Researcher: How does a small helical binder hold a surface that mixes aromatic and aliphatic side chains with acids and arginines? It has to cover the greasy parts without stranding charges away from water. The target is a Barstar (Barnase inhibitor) superfamily protein from Rhodobacterales.

Target sequence: MLRKVAIDCLAIQDWETFHDAFEQAFGFPGWYGRNLNAWIDCMTHLDEDGMSDFKALPDEIVILELSNANELKRIAPDILTATLEMTAFCNWRRAERGDPPLLLVSCYA

The starting minibinder, 84 residues long: SREELLKALKRALVFLRRRAEGKGDPIFADTIKSIAEYLKELIDEDPELAPVRPLLEEFMRANDQGGSSEAAYDIIRRIREKVQ

Structure prediction before any mutation:
């Protein structure tokens, strides 16, 4: 089962707006520290109770649809690169603990 | 709110249980600090929660000094019992 979450990259110009966009899209918890390790913690655990307002059900895979990613690549390529690398890292950390992968990215940049 | 407080306490217990069982991931260490700071904000905003502040301070000292995960877990459990 695929579950799509759209992130409009036009809303992202720097790390502050990066955190705003993902916090809004997933409903990160009130203790969200607005740093990259906090992002990885939230995105790695989208299938757990008590983290984000968003919850992936068993057998769901979350597709991050990064619309307008070409514009983010022009404006802040380091943020786009980090997003892709961190998404892959979340799946790798899950694999290390025996969990199935959770995240896919869909973008054109 | 009390709902946000209980949510944060529950997540801290999950984190500390995993760490105590040797299943903690060091990359998530900042999460427990962020939870502690969030708990402090919630407790400081509600006078009825003042009685749990000494326990939160005990937790924060234990966590900063690298104390045992089992001890930290017990402190958070005691806070939850006082709030429920």
């Amino acid at each position: 089962m695929l579950r799509k979450v759209a992130i409009d990259c036009l809303a992202i110009q720097d790390w502050e707006t990066f955190h705003d966009a993902f916090e809004q899209a997933f409903g990160f918890p009130g203790w969200y520290g607005r740093n990259l390790n906090a992002w990885i913690d939230c995105m790695t655990h989208l299938d757990e109770d008590g983290m984000s307002d968003f919850k992936a059900l068993p057998d769901e895979i979350v597709i991050l649809e990064l619309s307008n990613a070409n514009e983010l690549k022009r404006i802040a390529p380091d943020i786009l690169t980090a997003t892709l690398e961190m998404t892959a890292f979340c799946n790798w950390r899950r694999a290390e603990r025996g969990d199935p992968p959770l995240l896919l990215v869909s973008c054109y940049a | 709110s009390r709902e946000e407080l209980l949510k944060a306490l529950k997540r801290a217990l999950v984190f500390l249980r995993r760490r105590a069982e040797g299943k903690g991931d060091p990359i998530f260490a900042d999460t427990i600090k962020s939870i502690a700071e969030y708990l402090k904000e919630l407790i400081d905003e509600d006078p009825e929660l003042a009685p749990v502040r000494p326990l939160l301070e005990e937790f924060m000292r234990a966590n900063d000094q690298g104390g045992s995960s089992e001890a930290a877990y017990d402190i958070i459990r005691r806070i939850r019992e006082k709030v429920q």

Modeller: All structures and binding effects here are computed with a model of the interface, not measured. Initially, the binder's first helix lies against target Trp31 and the loop around Met51. Its second helix also meets Trp31 and covers a target patch around Ile40 and Asp41.

Researcher: What do L5F, A8T and V14F do in the first helix? Binder Ala8 rests on target Trp31, while Leu5 and Val14 have no lasting partners on the target.

Modeller: They are predicted to destabilize the complex greatly. No reliable pose emerges, so contacts cannot show which substitution is responsible.

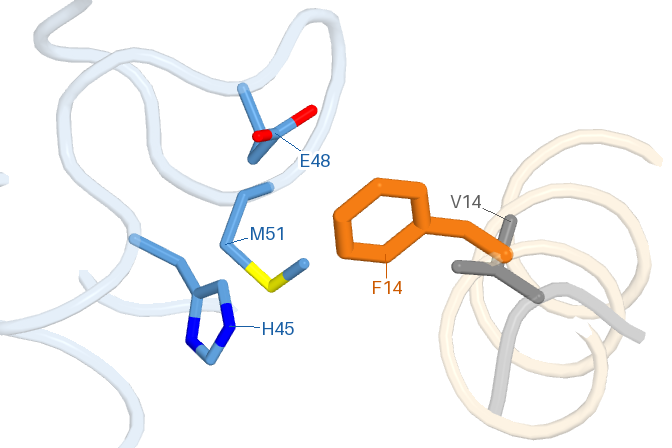
V14F beside target His45, Glu48 and Met51, with the old side chain gray, the new one orange and target residues blue. Only one of the repeated predictions is pictured each time, with dashes for its possible hydrogen bonds; the discussion ignores those that don't recur across predictions.

Researcher: And R11H with F28P? Binder Arg11 lies against target Trp31 and Met51 and pairs with Glu48. Binder Phe28, in the second helix, covers target Ile40, Asp41, Thr44 and His45.

Modeller: The predicted effect is strongly negative, and the binder's placement becomes uncertain. Removing two well-connected side chains together probably costs too much.

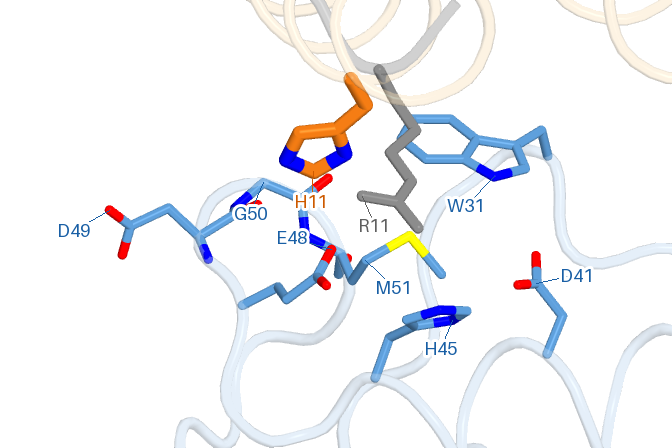
R11H overlaid on the earlier pose, near target Trp31, Glu48 and Met51.

Researcher: What about F28K alone, replacing that same ring over target Ile40?

Modeller: The modelled interaction gets much weaker, again without a dependable pose. Although target Asp41 is nearby, lysine apparently offers nothing that repays the lost aromatic packing.

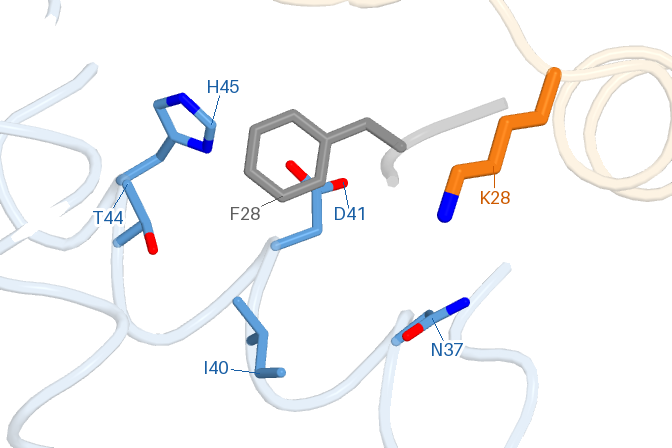
F28K overlaid on the earlier pose, near target Ile40, Asp41 and His45.

Researcher: A50E changes a third-helix alanine with no steady hold on the target. Does it matter?

Modeller: It is predicted to destabilize the complex. The glutamate also stays out of the interface, and binder Arg11 gains a hydrogen bond to target His45, so the contacts leave this unexplained.

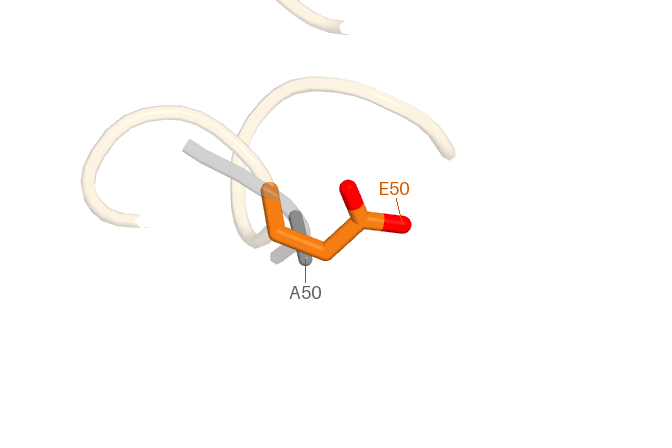
A50E, with no target residue close enough to draw.

Researcher: How about R18T and I27E? Binder Arg18 pairs with target Glu48 but sits near the like-charged Arg97. Binder Ile27 nestles against target Asn37, Ile40 and Phe89.

Modeller: The predicted effect is strongly negative. The threonine only grazes target Glu48, the glutamate only grazes Asn37, and the binder shifts. Losing a salt bridge and putting charge on a largely nonpolar patch could both contribute.

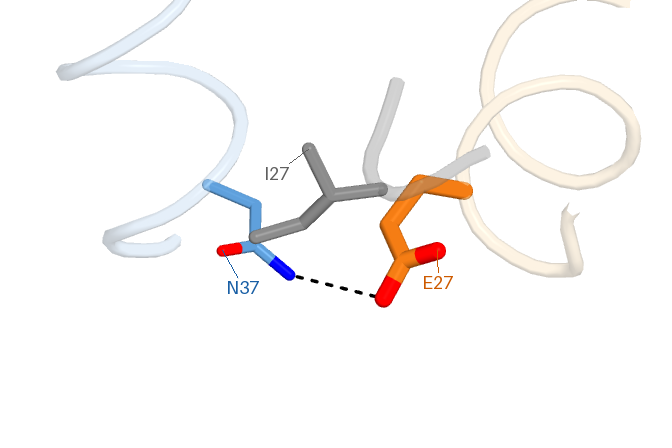
I27E near target Asn37, with the old binder overlaid on the new pose.

Researcher: Take F28T, E37R and P54A. Of these binder residues, only Phe28 steadily engages the target, around Ile40.

Modeller: The modelled interaction becomes far weaker. Binder Thr28 hardly reaches target Asp41, binder Arg37 brushes target Trp31, and the alanine makes no lasting contact. In the shifted pose, binder Lys7 and Ala8 leave Trp31. Lost ring packing is a plausible cause, though it is not isolated.

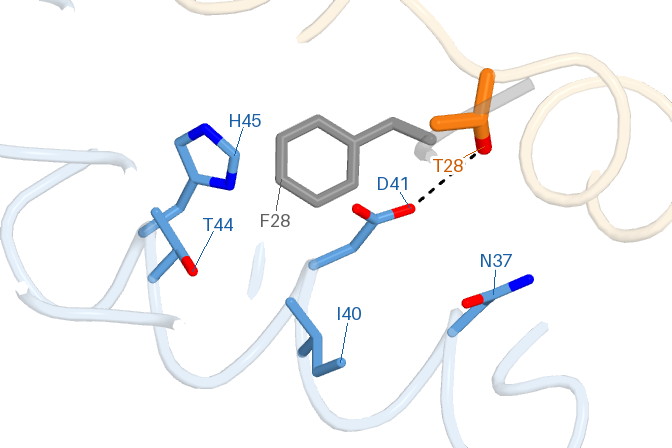
F28T beside target Asn37, Ile40, Asp41, Thr44 and His45.

Researcher: And L56I, at a third-helix leucine outside the interface?

Modeller: The predicted effect is negative. Isoleucine makes no steady target contact either. Its branching may suit the helix less well, but the interface offers no explanation.

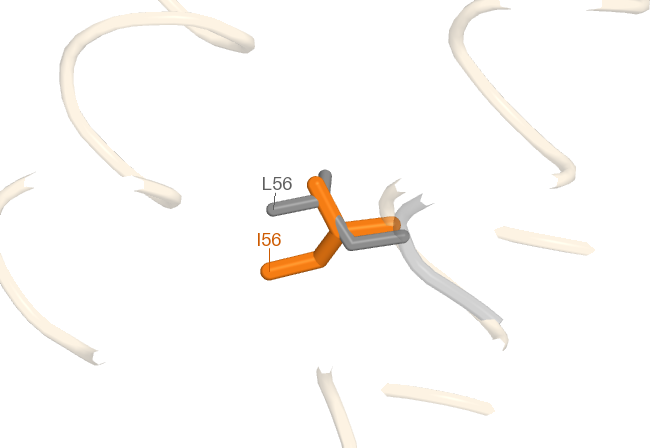
L56I, with no target residue within drawing range.

Researcher: R11H and R18G replace both binder arginines that pair with target Glu48. What follows?

Modeller: They are predicted to destabilize the complex severely, leaving no trustworthy pose. Neither replacement is likely to keep those salt bridges, and glycine may also loosen the helix.

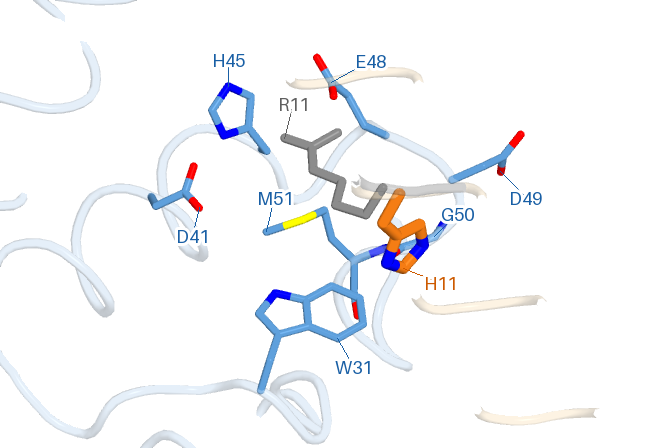
R11H placed on the earlier pose, beside target Trp31, Glu48 and Met51.

Researcher: A8S adds a hydroxyl where binder Ala8 meets target Trp31. How does that fare?

Modeller: The modelled interaction gets stronger, and this design becomes the current lead. Serine only skims Trp31, and the pose shifts. Binder Arg11 gives up target Glu48, settles against Pro29 and Gly50, and hydrogen-bonds to the Gly50 backbone. The benefit may come from this repositioning.

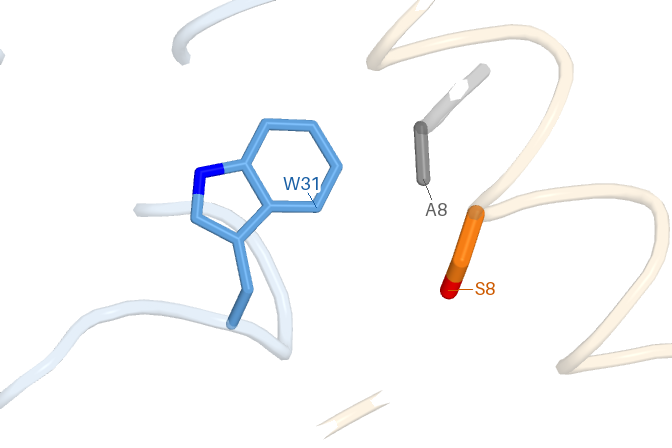
A8S beside target Trp31.

Researcher: With Ser8 kept, what does S34D do? Binder Ser34, in the second helix, lightly touches target Trp31, Gly33 and Asn35.

Modeller: Its predicted effect is strongly negative. Aspartate just brushes Trp31 and Gly33, while binder Val14 and Phe15 lose their packing on target Gly50. In this setting, the carboxylate probably sheds water without finding a partner.

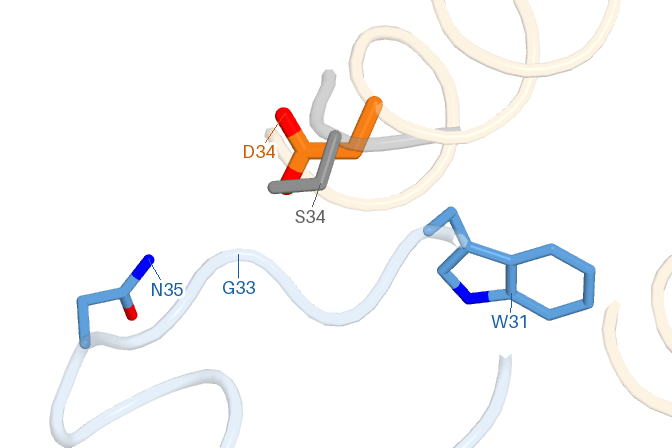
S34D beside target Trp31, Gly33 and Asn35.

Researcher: Consider R11L, F28H and I35F. Binder Arg11 now bonds to the target backbone at Gly50 and Met51 and pairs with Asp53. Binder Phe28 covers target Asn37, Ile40 and Asp41, and binder Ile35 meets target Trp31.

Modeller: Together they are predicted to destabilize the complex. Leucine lies against target Trp31 and Met51, histidine hydrogen-bonds to Asn37 and Asp41, and phenylalanine retains Trp31. Leucine cannot reproduce arginine's polar bonds, which may outweigh the gains.

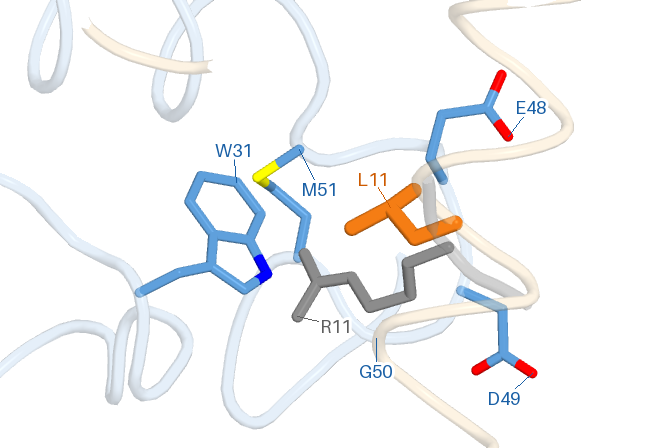
R11L near target Trp31, Gly50 and Met51, with the old binder overlaid on the new pose.

Researcher: What of A12W, V14D and F28S? Binder Ala12 grazes target Trp31, binder Val14 rests on target Asp49 and Gly50, and binder Phe28 covers the same patch as before.

Modeller: The modelled interaction weakens sharply. Tryptophan packs against target Trp31 and serine hydrogen-bonds to Asp41, but Ile40 loses the ring and the aspartate finds no steady partner. An acid may be unwelcome beside the target's acidic loop, though the effects cannot be separated.

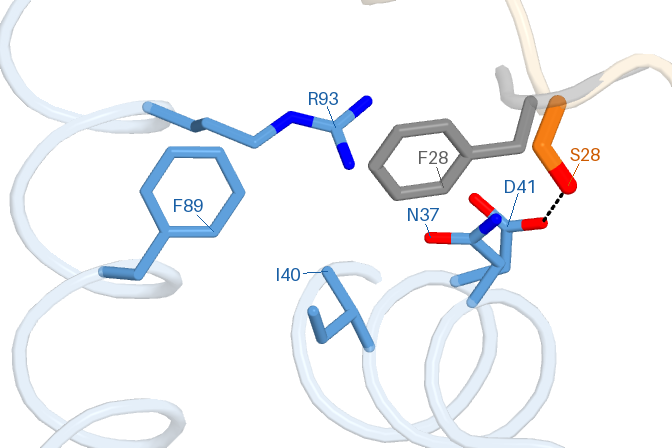
F28S beside target Asn37, Ile40, Asp41, Phe89 and Arg93.

Researcher: And S8T with R11N? Binder Ser8 skims target Trp31, while binder Arg11 holds target Pro29, Asp53 and the loop backbone.

Modeller: The pair is predicted to stabilize the complex, and both join the current lead. Threonine still only skims Trp31. Asparagine hydrogen-bonds to target Trp31 and the Gly50 backbone and lies against Met51, while binder Lys10 gains a salt bridge to target Asp49. A short amide seems to fit between ring and loop, although threonine may contribute too.

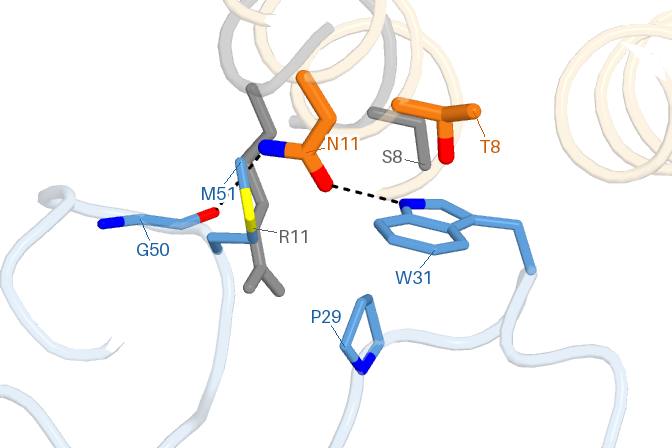
R11N and S8T near target Pro29, Trp31, Gly50 and Met51, with the old binder overlaid on the new pose.

Researcher: How do F15Y and D30N compare with that? Binder Phe15 sits among target Trp31, His45 and Met51, and binder Asp30 hydrogen-bonds to target Asn37.

Modeller: The predicted effect is large and negative. Tyrosine keeps only Met51, asparagine lets go of Asn37, and binder Lys10 loses its salt bridge. Both helices seem to lose some grip.

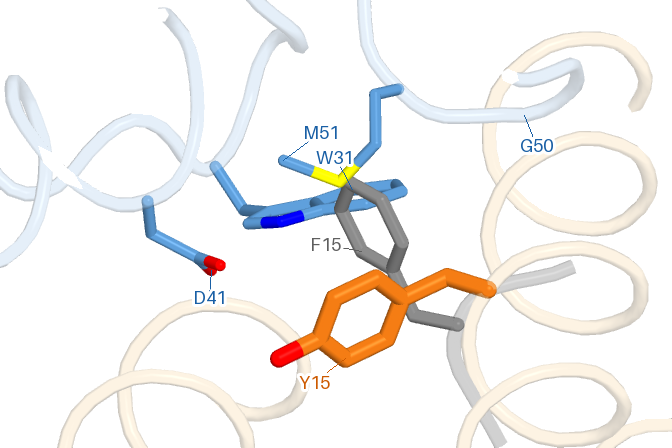
F15Y near target Trp31, Asp41, Gly50 and Met51, with the old binder overlaid on the new pose.

Researcher: And F15Y by itself, at that ring among target Trp31, His45 and Met51?

Modeller: The modelled interaction gets much weaker. Tyrosine keeps Trp31 and Met51 and hydrogen-bonds to target Asp41, but the pose moves. Binder Asn11 loses its hydrogen bonds and Lys10 its salt bridge. Accommodating the hydroxyl apparently costs more than its new bond returns.

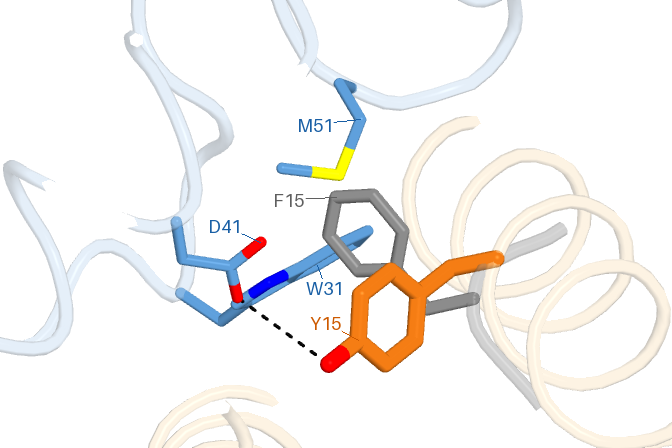
F15Y near target Trp31, Asp41 and Met51, with the old binder overlaid on the new pose.

Researcher: What about P26K? Binder Pro26 begins the second helix, and its backbone hydrogen-bonds to target Arg93.

Modeller: It is predicted to destabilize the complex greatly. The backbone bond survives, but binder Asp25 stops packing against Arg93. Proline may hold this turn in shape, and lysine may be disfavored near the target's arginines.

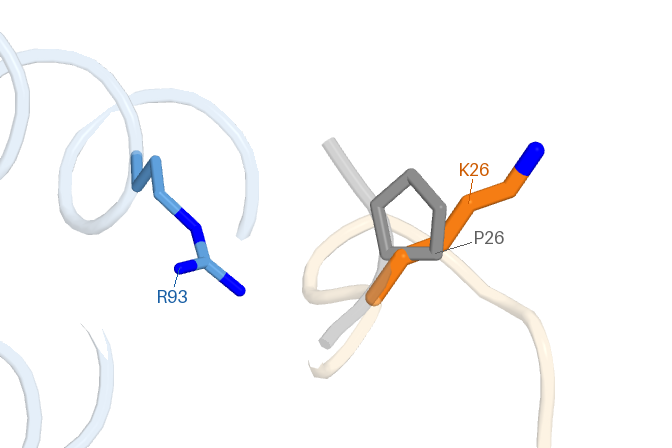
P26K beside target Arg93.

Researcher: K23L alters the preceding loop, where binder Lys23 lies along target Arg97. What happens?

Modeller: The predicted effect is negative. Leucine finds no lasting contact. Binder Ile27 gains packing on target Asn37, Ile40 and Phe89, but binder Asp25 and Pro26 lose contacts with target Arg93, suggesting that lysine helps seat the loop.

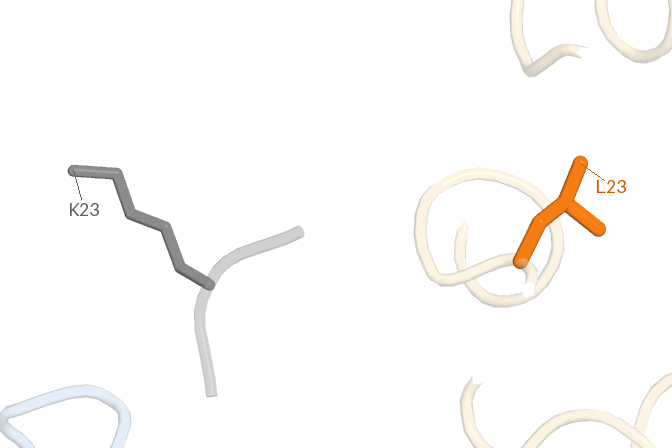
K23L, with the old binder overlaid on the new pose and no target residue near enough to draw.

Researcher: Take V14F, F28D and S34D. Binder Val14 touches target Glu48 and Met51. Binder Phe28 covers target Asn37, Ile40, Asp41 and Phe89, and binder Ser34 grazes target Trp31 and Gly33.

Modeller: The modelled interaction gets stronger, making this design the current lead. Binder Phe14 spreads over target His45, Glu48 and Met51. Binder Asp28 forms a salt bridge with target Arg93, despite sitting near the like-charged Asp41, and binder Asp34 hydrogen-bonds to target Asn35.

S34D alone is unfavorable in an earlier lead, and V14F appears in an unfavorable combination, so context evidently matters. Here both acids have partners and the new ring may offset the one removed, but no single substitution can take the credit.

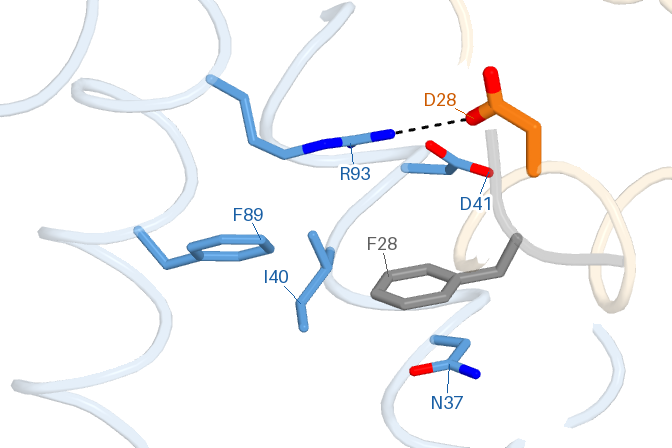
F28D beside target Asn37, Ile40, Asp41, Phe89 and Arg93.

Researcher: What do N11Q, I27Y and D30K do from there? Binder Asn11 links target Trp31 and Gly50. Binder Ile27 contacts target Asn37, Ile40, Phe89 and Arg93, and binder Asp30 bonds to Asn37.

Modeller: They are predicted to destabilize the complex substantially. Glutamine keeps those links, tyrosine loses Arg93 but adds a backbone bond to Asn37, and lysine merely leans on Asn37. Binder Lys10 loses its bond to the target's Asp49 backbone, and binder Lys23 its packing on target Arg97. Larger side chains may disturb the fit, though the contacts explain the drop only partly.

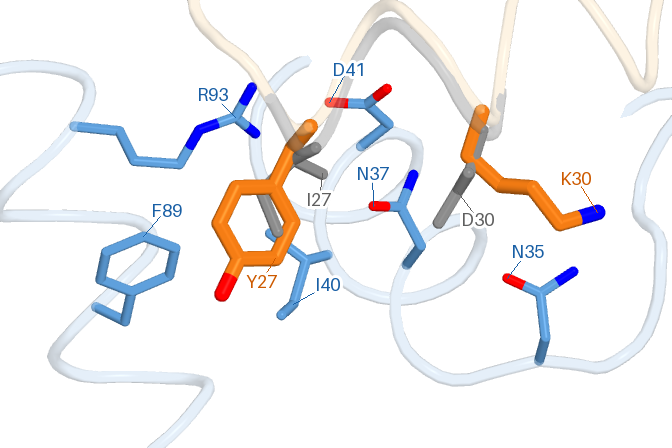
I27Y and D30K beside target Asn37, Ile40, Phe89 and Arg93.

Researcher: Which design is best overall?

Modeller: The one carrying A8T, R11N, V14F, F28D and S34D relative to the start. Its modelled interaction is far stronger than the starting design's, and its interface is predicted with confidence.

Its sequence: SREELLKTLKNALFFLRRRAEGKGDPIDADTIKDIAEYLKELIDEDPELAPVRPLLEEFMRANDQGGSSEAAYDIIRRIREKVQ

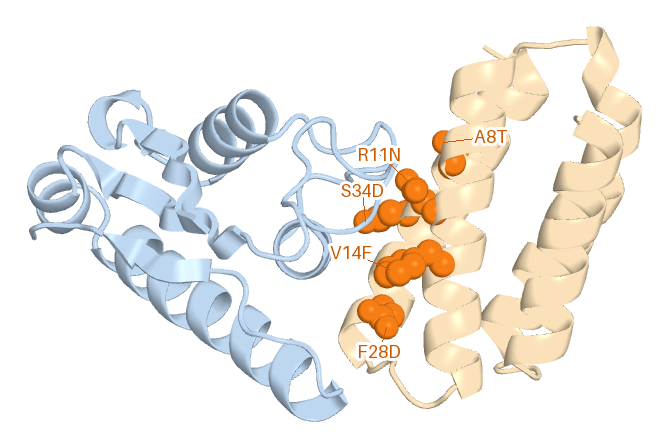
The whole final complex, with the target pale blue, the binder pale orange and side chains that differ from the start as orange spheres.

Researcher: So what does this target want from a binder?

Modeller: On the binder's first helix, the predictions favor a short amide at 11 to link target Trp31 and Gly50, phenylalanines at 14 and 15 over target His45 and Met51, and a lysine at 10 for target Asp49.

On the second helix, they favor nonpolar Ile27 against target Ile40 and Phe89, with binder Ile35 and Tyr38 on target Trp31. Binder Asp30, Thr31 and Asp34 supply hydrogen bonds to target Asn37, Asp41 and Asn35, respectively. Binder Asp25 and Asp28 pair with target Arg93, while binder Lys23 and Pro26 appear to support the connecting turn.

The predictions disfavor a hydroxyl on binder Phe15, lysine at 26 or 28, and giving up packing without compensation. The acids at 28 and 34 are favored only in combination with Phe14 in the later lead, so each added charge is best judged by whether the pose gives it a partner.